Side-chain edits in a minibinder against an Activator of Hsp90 ATPase homologue domain

A phenylalanine on one of the target's helices stood out in this site, with residues from distant parts of the starting binder gathered around its ring. The target was an Activator of Hsp90 ATPase homologue 1/2-like C-terminal domain-containing protein from Pseudomonadota, and the binder was a helical protein of 63 residues. All structures and binding effects here were computed, and none was measured experimentally.

Target sequence: MEKLFETWSLDREIVLVKVLKHPRHKVFAAWMDPEALAQWYGPAGLSIENQEADIREGGEWRFDMVGVFEGQKQRFPNLMRFLKVVPNELIVVDYGTPDPNDPERFYMTITFDEQSDGKTVLTMRQLHPSRERRQVVVGFGAVEYGLQTLDGLATWLDG

Starting binder: SPEEYLKNPENRALMKKIIAEAKAAAIKKNGTDDSSDVMNELHKLSIIAIPFLIKAYILLEAE

Predicted structure:
Amino acid sequence: MEKLFETWSLDREIVLVKVLKHPRHKVFAAWMDPEALAQWYGPAGLSIENQEADIREGGEWRFDMVGVFEGQKQRFPNLMRFLKVVPNELIVVDYGTPDPNDPERFYMTITFDEQSDGKTVLTMRQLHPSRERRQVVVGFGAVEYGLQTLDGLATWLDG
Amino acid sequence: SPEEYLKNPENRALMKKIIAEAKAAAIKKNGTDDSSDVMNELHKLSIIAIPFLIKAYILLEAE
């Protein structure tokens, strides 16, 4: 198996970092609980509806992003496959649509580094299929939407 | 924002191309380019940026 996440491919990556005022076991648990995920994950303006969740190494999270556009309810199915899970330290997923031939699937590596005073540095590393694809999604605000998602995590943990 | 993005002529051309490709894919798959089918094709193009793509699509269709 290629050690995909031991090296950086900066041309293909979006890297987001957030300092959270919570110990890493709480931050990590928020990623492992489908009910929590449905409340905090995703961009502002869309809600999350779980379809199936078996969140563990080798498991999957299937969910819809749901919004109202032009007066009509729209559903966008999503699939995360959990490739590696190291408790309180590391989550690796591939993320895309449920289509097995989705060319836009990307890897997401989340690390949780505990700091003094019970804080966590969360690093979300998105590895896109190519430099071109990374540039396209950055142009469409992928950094801003990713930060919205992490802000949602912080808000949920605070409350 | 999609509004500011679309003020740039190169960005507009790119977005129009993306929407045209989504419409063509929707027609090939479902026989129509109804807004819902186009939005599903846009989602396949970028799951992260779907709110941006939908807003840009709506703005350009309203012109």

That residue, target Phe140, was surrounded by binder Tyr5, Met15, Ile18, Ala49, Phe52 and Leu53. The binder's third and fourth helices also covered target Phe69 and Phe76, both on strands, while the loop between those helices reached target Tyr95, Gly96 and Phe106. Every edit was made in the binder, and each variant was built from and compared with the current lead, initially the starting design.

1. In p.Ser35Gly/p.Ile47Met, the edits replaced a third-helix serine that grazed target Glu70 and a loop isoleucine that rested on target Tyr95, Gly96 and Phe106. The pair was predicted to be tolerated, without benefit, and was not kept. Gly35 had no lasting target contact, while Met47 covered the same patch as isoleucine, which probably explained the similar result despite some added contacts elsewhere.

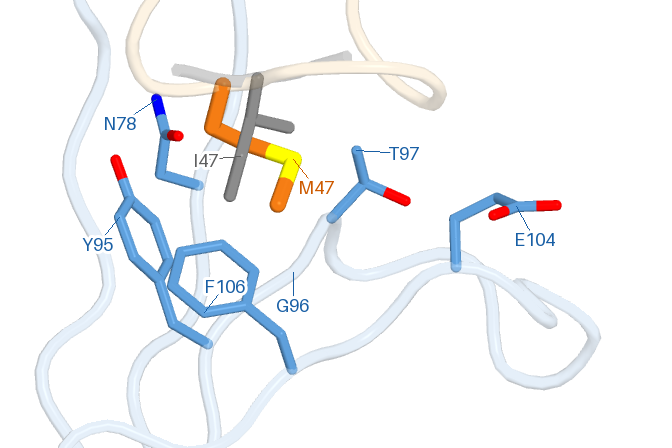
Binder edit p.Ile47Met near target Tyr95, Gly96 and Phe106, with the old side chain gray, the new one orange and target residues blue. In every panel, a dashed line is a polar contact in that particular model; the text follows the consensus of the predictions, so the two can differ.

2. The edit p.Asn40Gln lengthened a third-helix amide that had only brushed target Arg75 and Phe76. It was predicted to improve binding, and this variant became the current lead. Gln40 hydrogen-bonded to the backbone of target Arg75 and lay against Phe76, while binder Tyr5 gained contact with target Gly139. The extra methylene probably gave the amide enough reach to meet the strand.

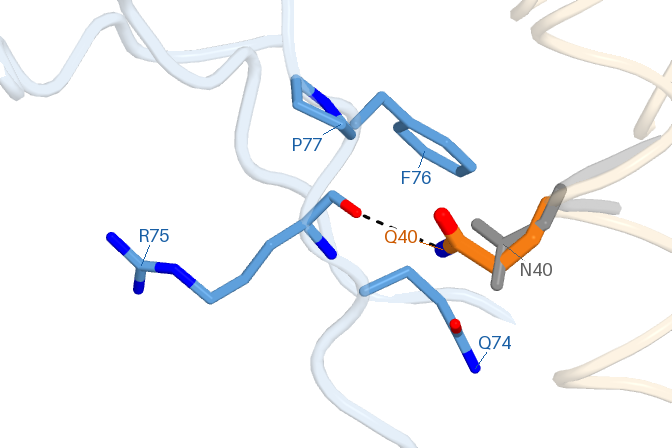
Binder edit p.Asn40Gln beside target Gln74, Arg75, Phe76 and Pro77.

3. With p.Leu45Pro/p.Leu53Phe, two leucines changed: one in the third helix, lightly touching target Glu104 and Arg133, and one in the fourth, against target Phe140. This variant was predicted to destabilize the complex severely and was dropped. No reliable bound arrangement emerged. Proline lacks a backbone amide hydrogen and may have disrupted the helix, or the new ring may have crowded the interface.

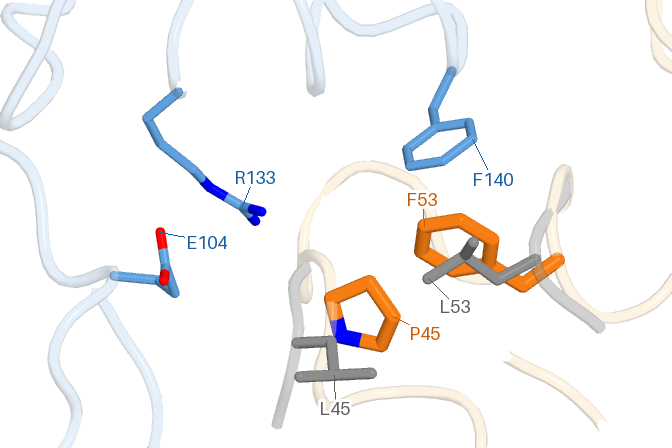
Binder edits p.Leu45Pro/p.Leu53Phe with target Glu104, Arg133 and Phe140.

4. Next, p.Ile47Arg put a charge at the loop position facing target Tyr95, Gly96 and Phe106. Predicted binding was essentially unchanged, so the current lead stayed. Arg47 formed a salt bridge with target Asp102 and hydrogen bonds to the backbones of target Tyr95 and Glu104, but left Phe106. The cost of stripping water from charged groups may have offset these new bonds.

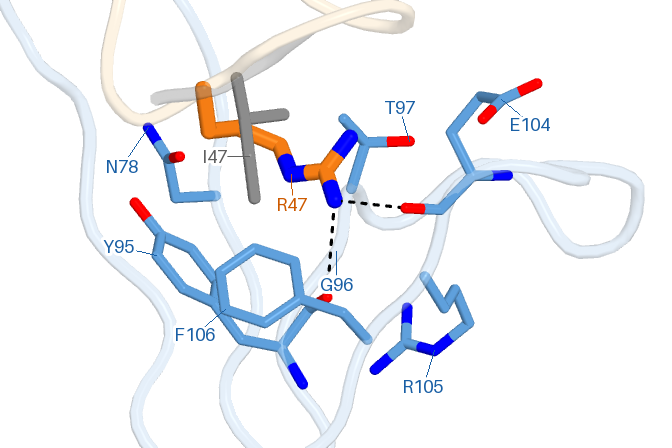
Binder edit p.Ile47Arg among target Tyr95, Gly96, Thr97, Glu104 and Phe106.

5. The edit p.Lys44Leu replaced a third-helix lysine that skimmed target Thr97, Asp102 and Glu104. It was predicted to be tolerated but no better, and was not carried forward. Binder Leu44 and His43 both settled against target Thr97. A small nonpolar contact in these polar surroundings apparently offered little.

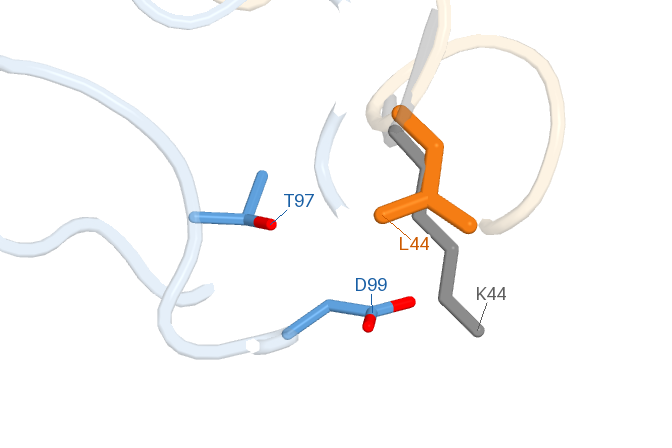
Binder edit p.Lys44Leu near target Thr97 and Asp99.

6. In p.Met39Glu, an acid replaced the third-helix methionine nestled against target Phe69, Gln74 and Phe76. The variant was expected to be a weaker binder and was discarded. Glu39 retained only the Phe76 contact, and binder Ser35 and Ser36 lost their hydrogen bonds to target Glu70 and Gln74, respectively. A carboxylate probably suited this aromatic surface less well than a flexible, nonpolar chain.

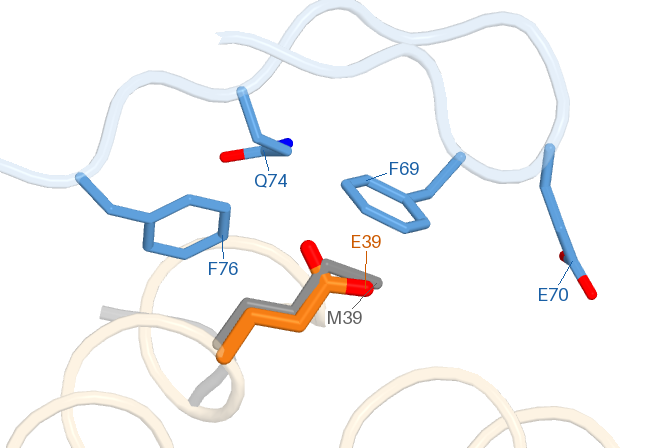
Binder edit p.Met39Glu with target Phe69, Glu70, Gln74 and Phe76.

7. The pair p.Ile47Trp/p.Phe52Trp enlarged the loop residue over target Tyr95, Gly96 and Phe106, along with the fourth-helix ring against target Phe140 and Tyr145. Together they were predicted to impair binding, and neither was kept. The binder could not be placed on the target with confidence. Either indole might have been too bulky, but their effects could not be separated.

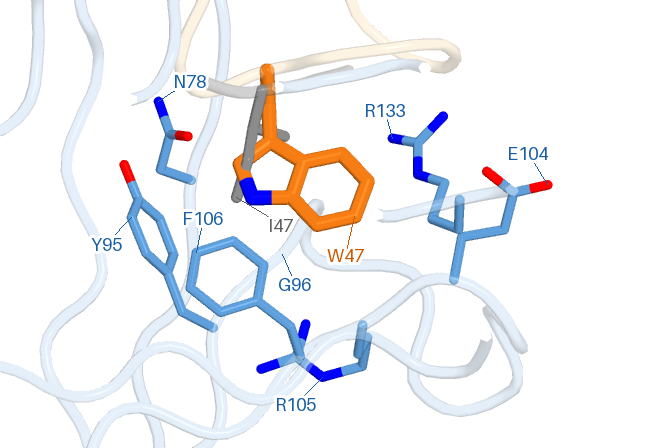
Binder edit p.Ile47Trp near target Tyr95, Gly96, Phe106 and Arg133.

8. The edit p.His43Ala trimmed a third-helix histidine that leaned on target Phe76 and hydrogen-bonded to the backbone of target Pro77. This was predicted to be advantageous, and it joined p.Asn40Gln in the current lead. Ala43 still touched Phe76, and binder Gln40 gained a hydrogen bond to target Gln74, although binder Met39 and Ile47 lost contact with target Phe76 and Phe106, respectively. The contacts alone did not explain the gain; perhaps the smaller residue let the helix sit more comfortably.

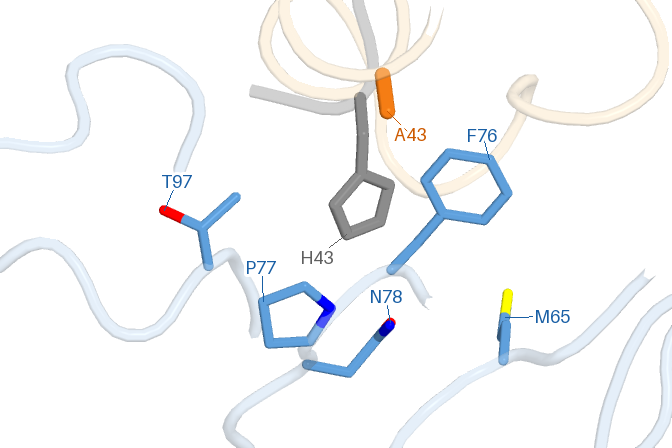
Binder edit p.His43Ala beside target Met65, Phe76, Pro77 and Asn78.

9. With p.Phe52Val, the fourth helix gave up a ring that contacted target Phe140 and Tyr145, at a position whose backbone also hydrogen-bonded to Tyr145. The edit was predicted to destabilize the complex and was rejected. Val52 reached both target rings but lacked the hydrogen bond. Its short, branched side chain probably covered the aromatic pair less fully.

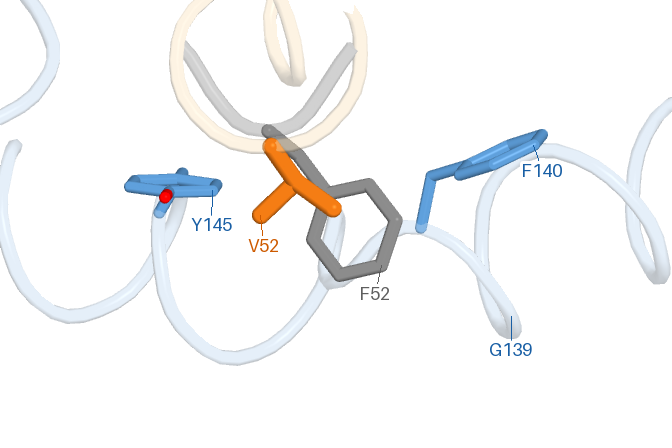
Binder edit p.Phe52Val with target Gly139, Phe140 and Tyr145.

10. In p.Ser35Tyr/p.Ile54Phe, rings replaced the serine that by now hydrogen-bonded to target Glu70 and the fourth-helix isoleucine against target Phe69 and Phe76. A much weaker binder was expected, so the current lead stood. Tyr35 lay against target Phe69 and Glu70, and Phe54 kept isoleucine's partners, but binder Ser36 lost its bond to target Gln74 and binder Met39 parted from target Glu70. Crowding around target Phe69 was a plausible cause, though neither edit could be blamed alone.

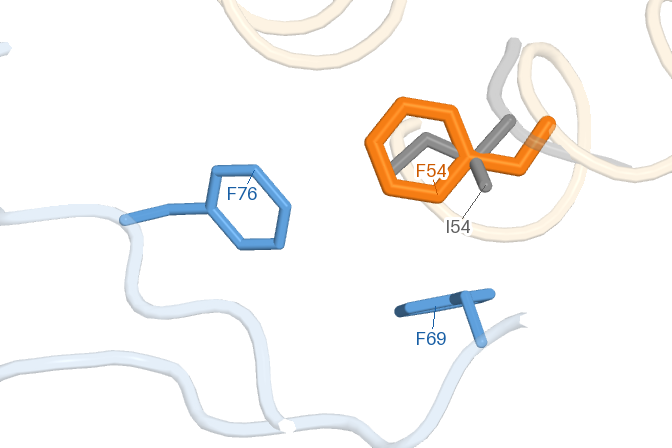
Binder edit p.Ile54Phe beside target Phe69 and Phe76.

11. The single edit p.Ser35Met removed the same hydroxyl that bonded to target Glu70. It was predicted to leave binding about the same and was not adopted. Met35 rested against Glu70, while binder Met39 lost its contact there. This suggested that the serine's hydrogen bond was replaceable.

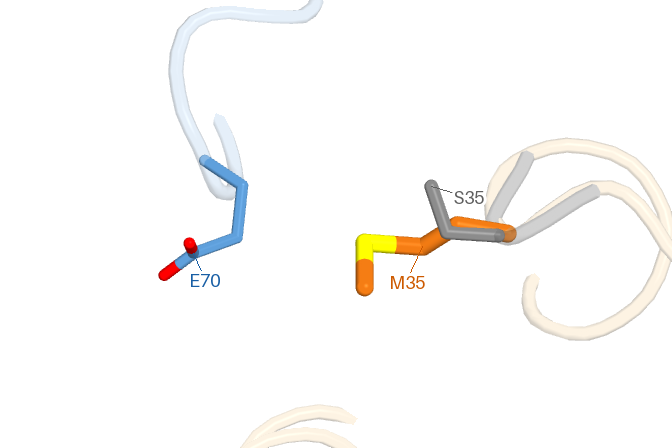
Binder edit p.Ser35Met next to target Glu70.

12. The pair p.Lys44Met/p.Phe52Leu changed a lysine that now had no persistent target contact and the ring facing target Phe140 and Tyr145. It was predicted to impair binding and was set aside. Met44 only grazed target Thr97, while Leu52 kept both aromatic partners and the backbone hydrogen bond. Among other shifts, binder Gln40 lost its bond to target Gln74. Taken with variant 9, this pointed to the missing ring as the likelier cause, although the leucine edit was not tested alone.

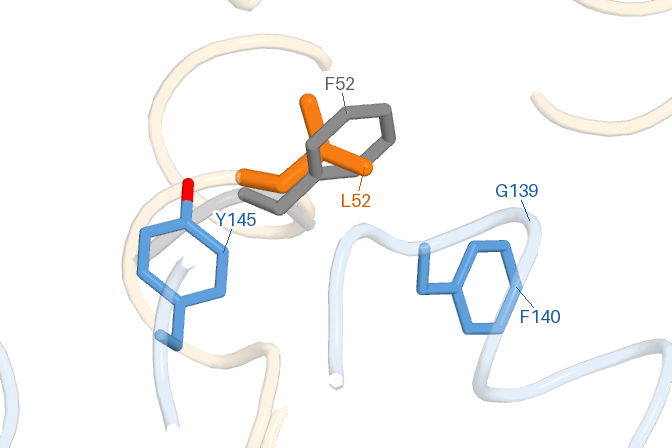
Binder edit p.Phe52Leu with target Gly139, Phe140 and Tyr145.

13. In p.Leu45Tyr/p.Ile58Lys, the edits replaced the third-helix leucine that skirted target Glu104 and Arg133 and a fourth-helix isoleucine against target Phe69 and Glu70. The pair was predicted to improve binding greatly, and both entered the current lead. Tyr45 reached target Phe140 and, through its own backbone, hydrogen-bonded to target Arg133. Lys58 formed a salt bridge with target Glu70. Binder Ile50 also gained contact with target Leu46, while binder Ser36 and Met39 lost their interactions with target Gln74. Added aromatic packing and a complementary charge could both have helped, in unknown proportions.

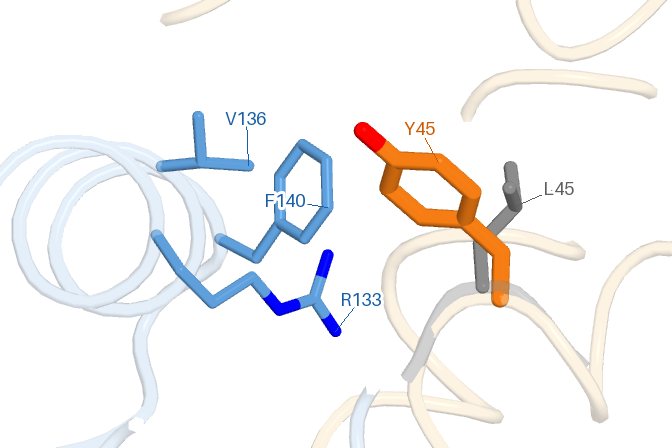
Binder edit p.Leu45Tyr near target Arg133, Val136 and Phe140.

14. The edits p.Asp34Glu/p.Ser36Asn altered a loop aspartate with no regular target partner and a third-helix serine now only just touching target Gln74. They were predicted to be tolerated without gain, leaving the current lead in place. Glu34 remained unengaged, while Asn36 lay against Gln74 and hydrogen-bonded to it. That bond may simply have replaced similar bonds to water.

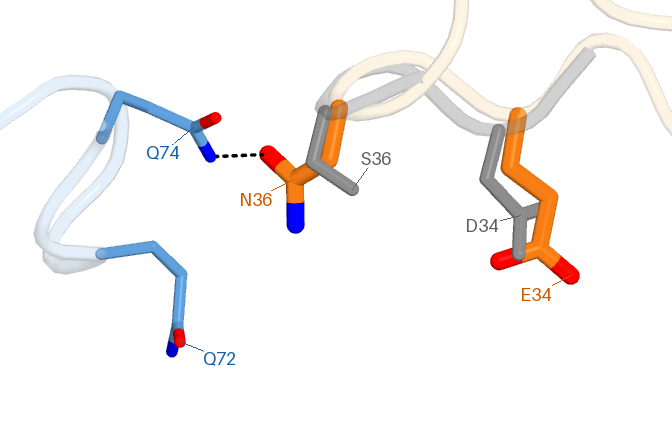
Binder edits p.Asp34Glu/p.Ser36Asn with target Gln72 and Gln74.

15. With p.Ile54Tyr/p.Lys58Val, the fourth helix exchanged the isoleucine on target Phe69 and Phe76 and the lysine paired with target Glu70. The combination was predicted to be damaging and was not retained. Tyr54 contacted target Phe69 and Glu70 and hydrogen-bonded to the latter's backbone, but left Phe76. Val58 scarcely reached Glu70, and binder Met39 shifted from target Phe69 to Phe76. The lost salt bridge, a poorly fitting ring, or both could have been responsible.

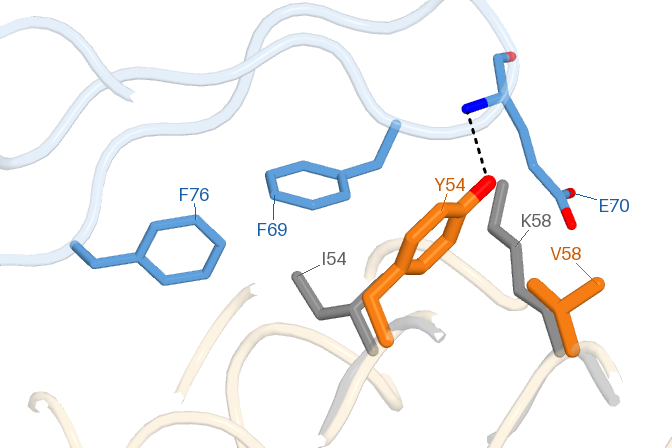
Binder edits p.Ile54Tyr/p.Lys58Val beside target Phe69, Glu70 and Phe76.

16. On its own, p.Ser36Asn replaced the serine that brushed target Gln74. The variant was expected to be neither a stronger nor a weaker binder and was not kept. Asn36 touched target Gln72 and Gln74 and hydrogen-bonded to the latter. As in variant 14, an extra polar contact here seemed to be worth little.

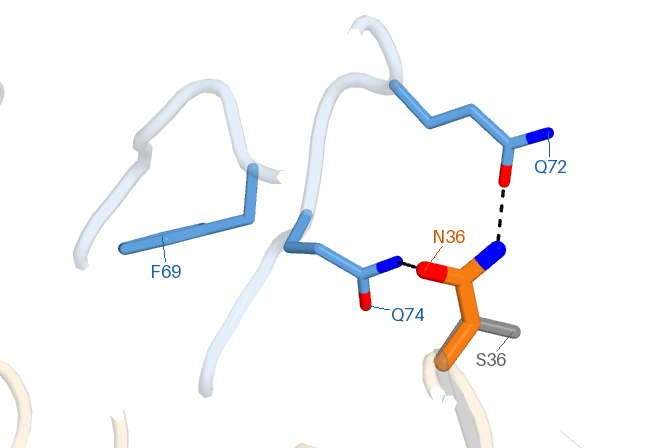
Binder edit p.Ser36Asn near target Phe69, Gln72 and Gln74.

The best design overall was variant 13, carrying p.Asn40Gln/p.His43Ala/p.Leu45Tyr/p.Ile58Lys. Its interface was modelled with confidence, and it was expected to be a much stronger binder than the starting design.

Final binder: SPEEYLKNPENRALMKKIIAEAKAAAIKKNGTDDSSDVMQELAKYSIIAIPFLIKAYKLLEAE

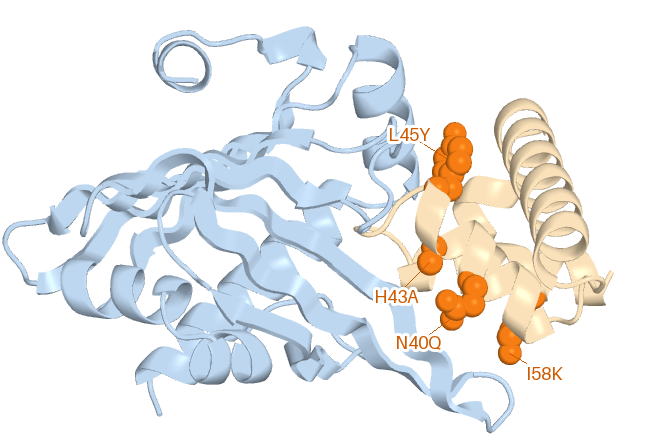
The whole final complex, with the target pale blue, the binder pale orange and the side chains that differ from the start shown as orange spheres.

The predictions favored close nonpolar coverage of two aromatic patches. Target Phe140 and Tyr145 were best served by phenylalanine at binder position 52, with binder Tyr5, Met15, Tyr45, Ala49, Pro51 and Leu53 completing the cover. Target Phe69 and Phe76 favored a binder with nonpolar Met39 and Ile54, a small residue at 43, and a glutamine at 40 long enough to reach the strand backbone. Binder Ile47, Ile48 and Ile50 extended the nonpolar surface. Tyrosine at binder position 45 and lysine at 58, opposite target Glu70, were favored as a pair.

The predictions argued against an acid at binder position 39 and a small aliphatic residue at 52. Variants with proline at 45 plus phenylalanine at 53, tryptophans at 47 and 52, or a ring at 54 also fared poorly, though that evidence came only from paired edits. Binder positions 34, 35, 36, 44 and 47 accepted some substitutions, but extra contacts there brought no predicted gain in binding.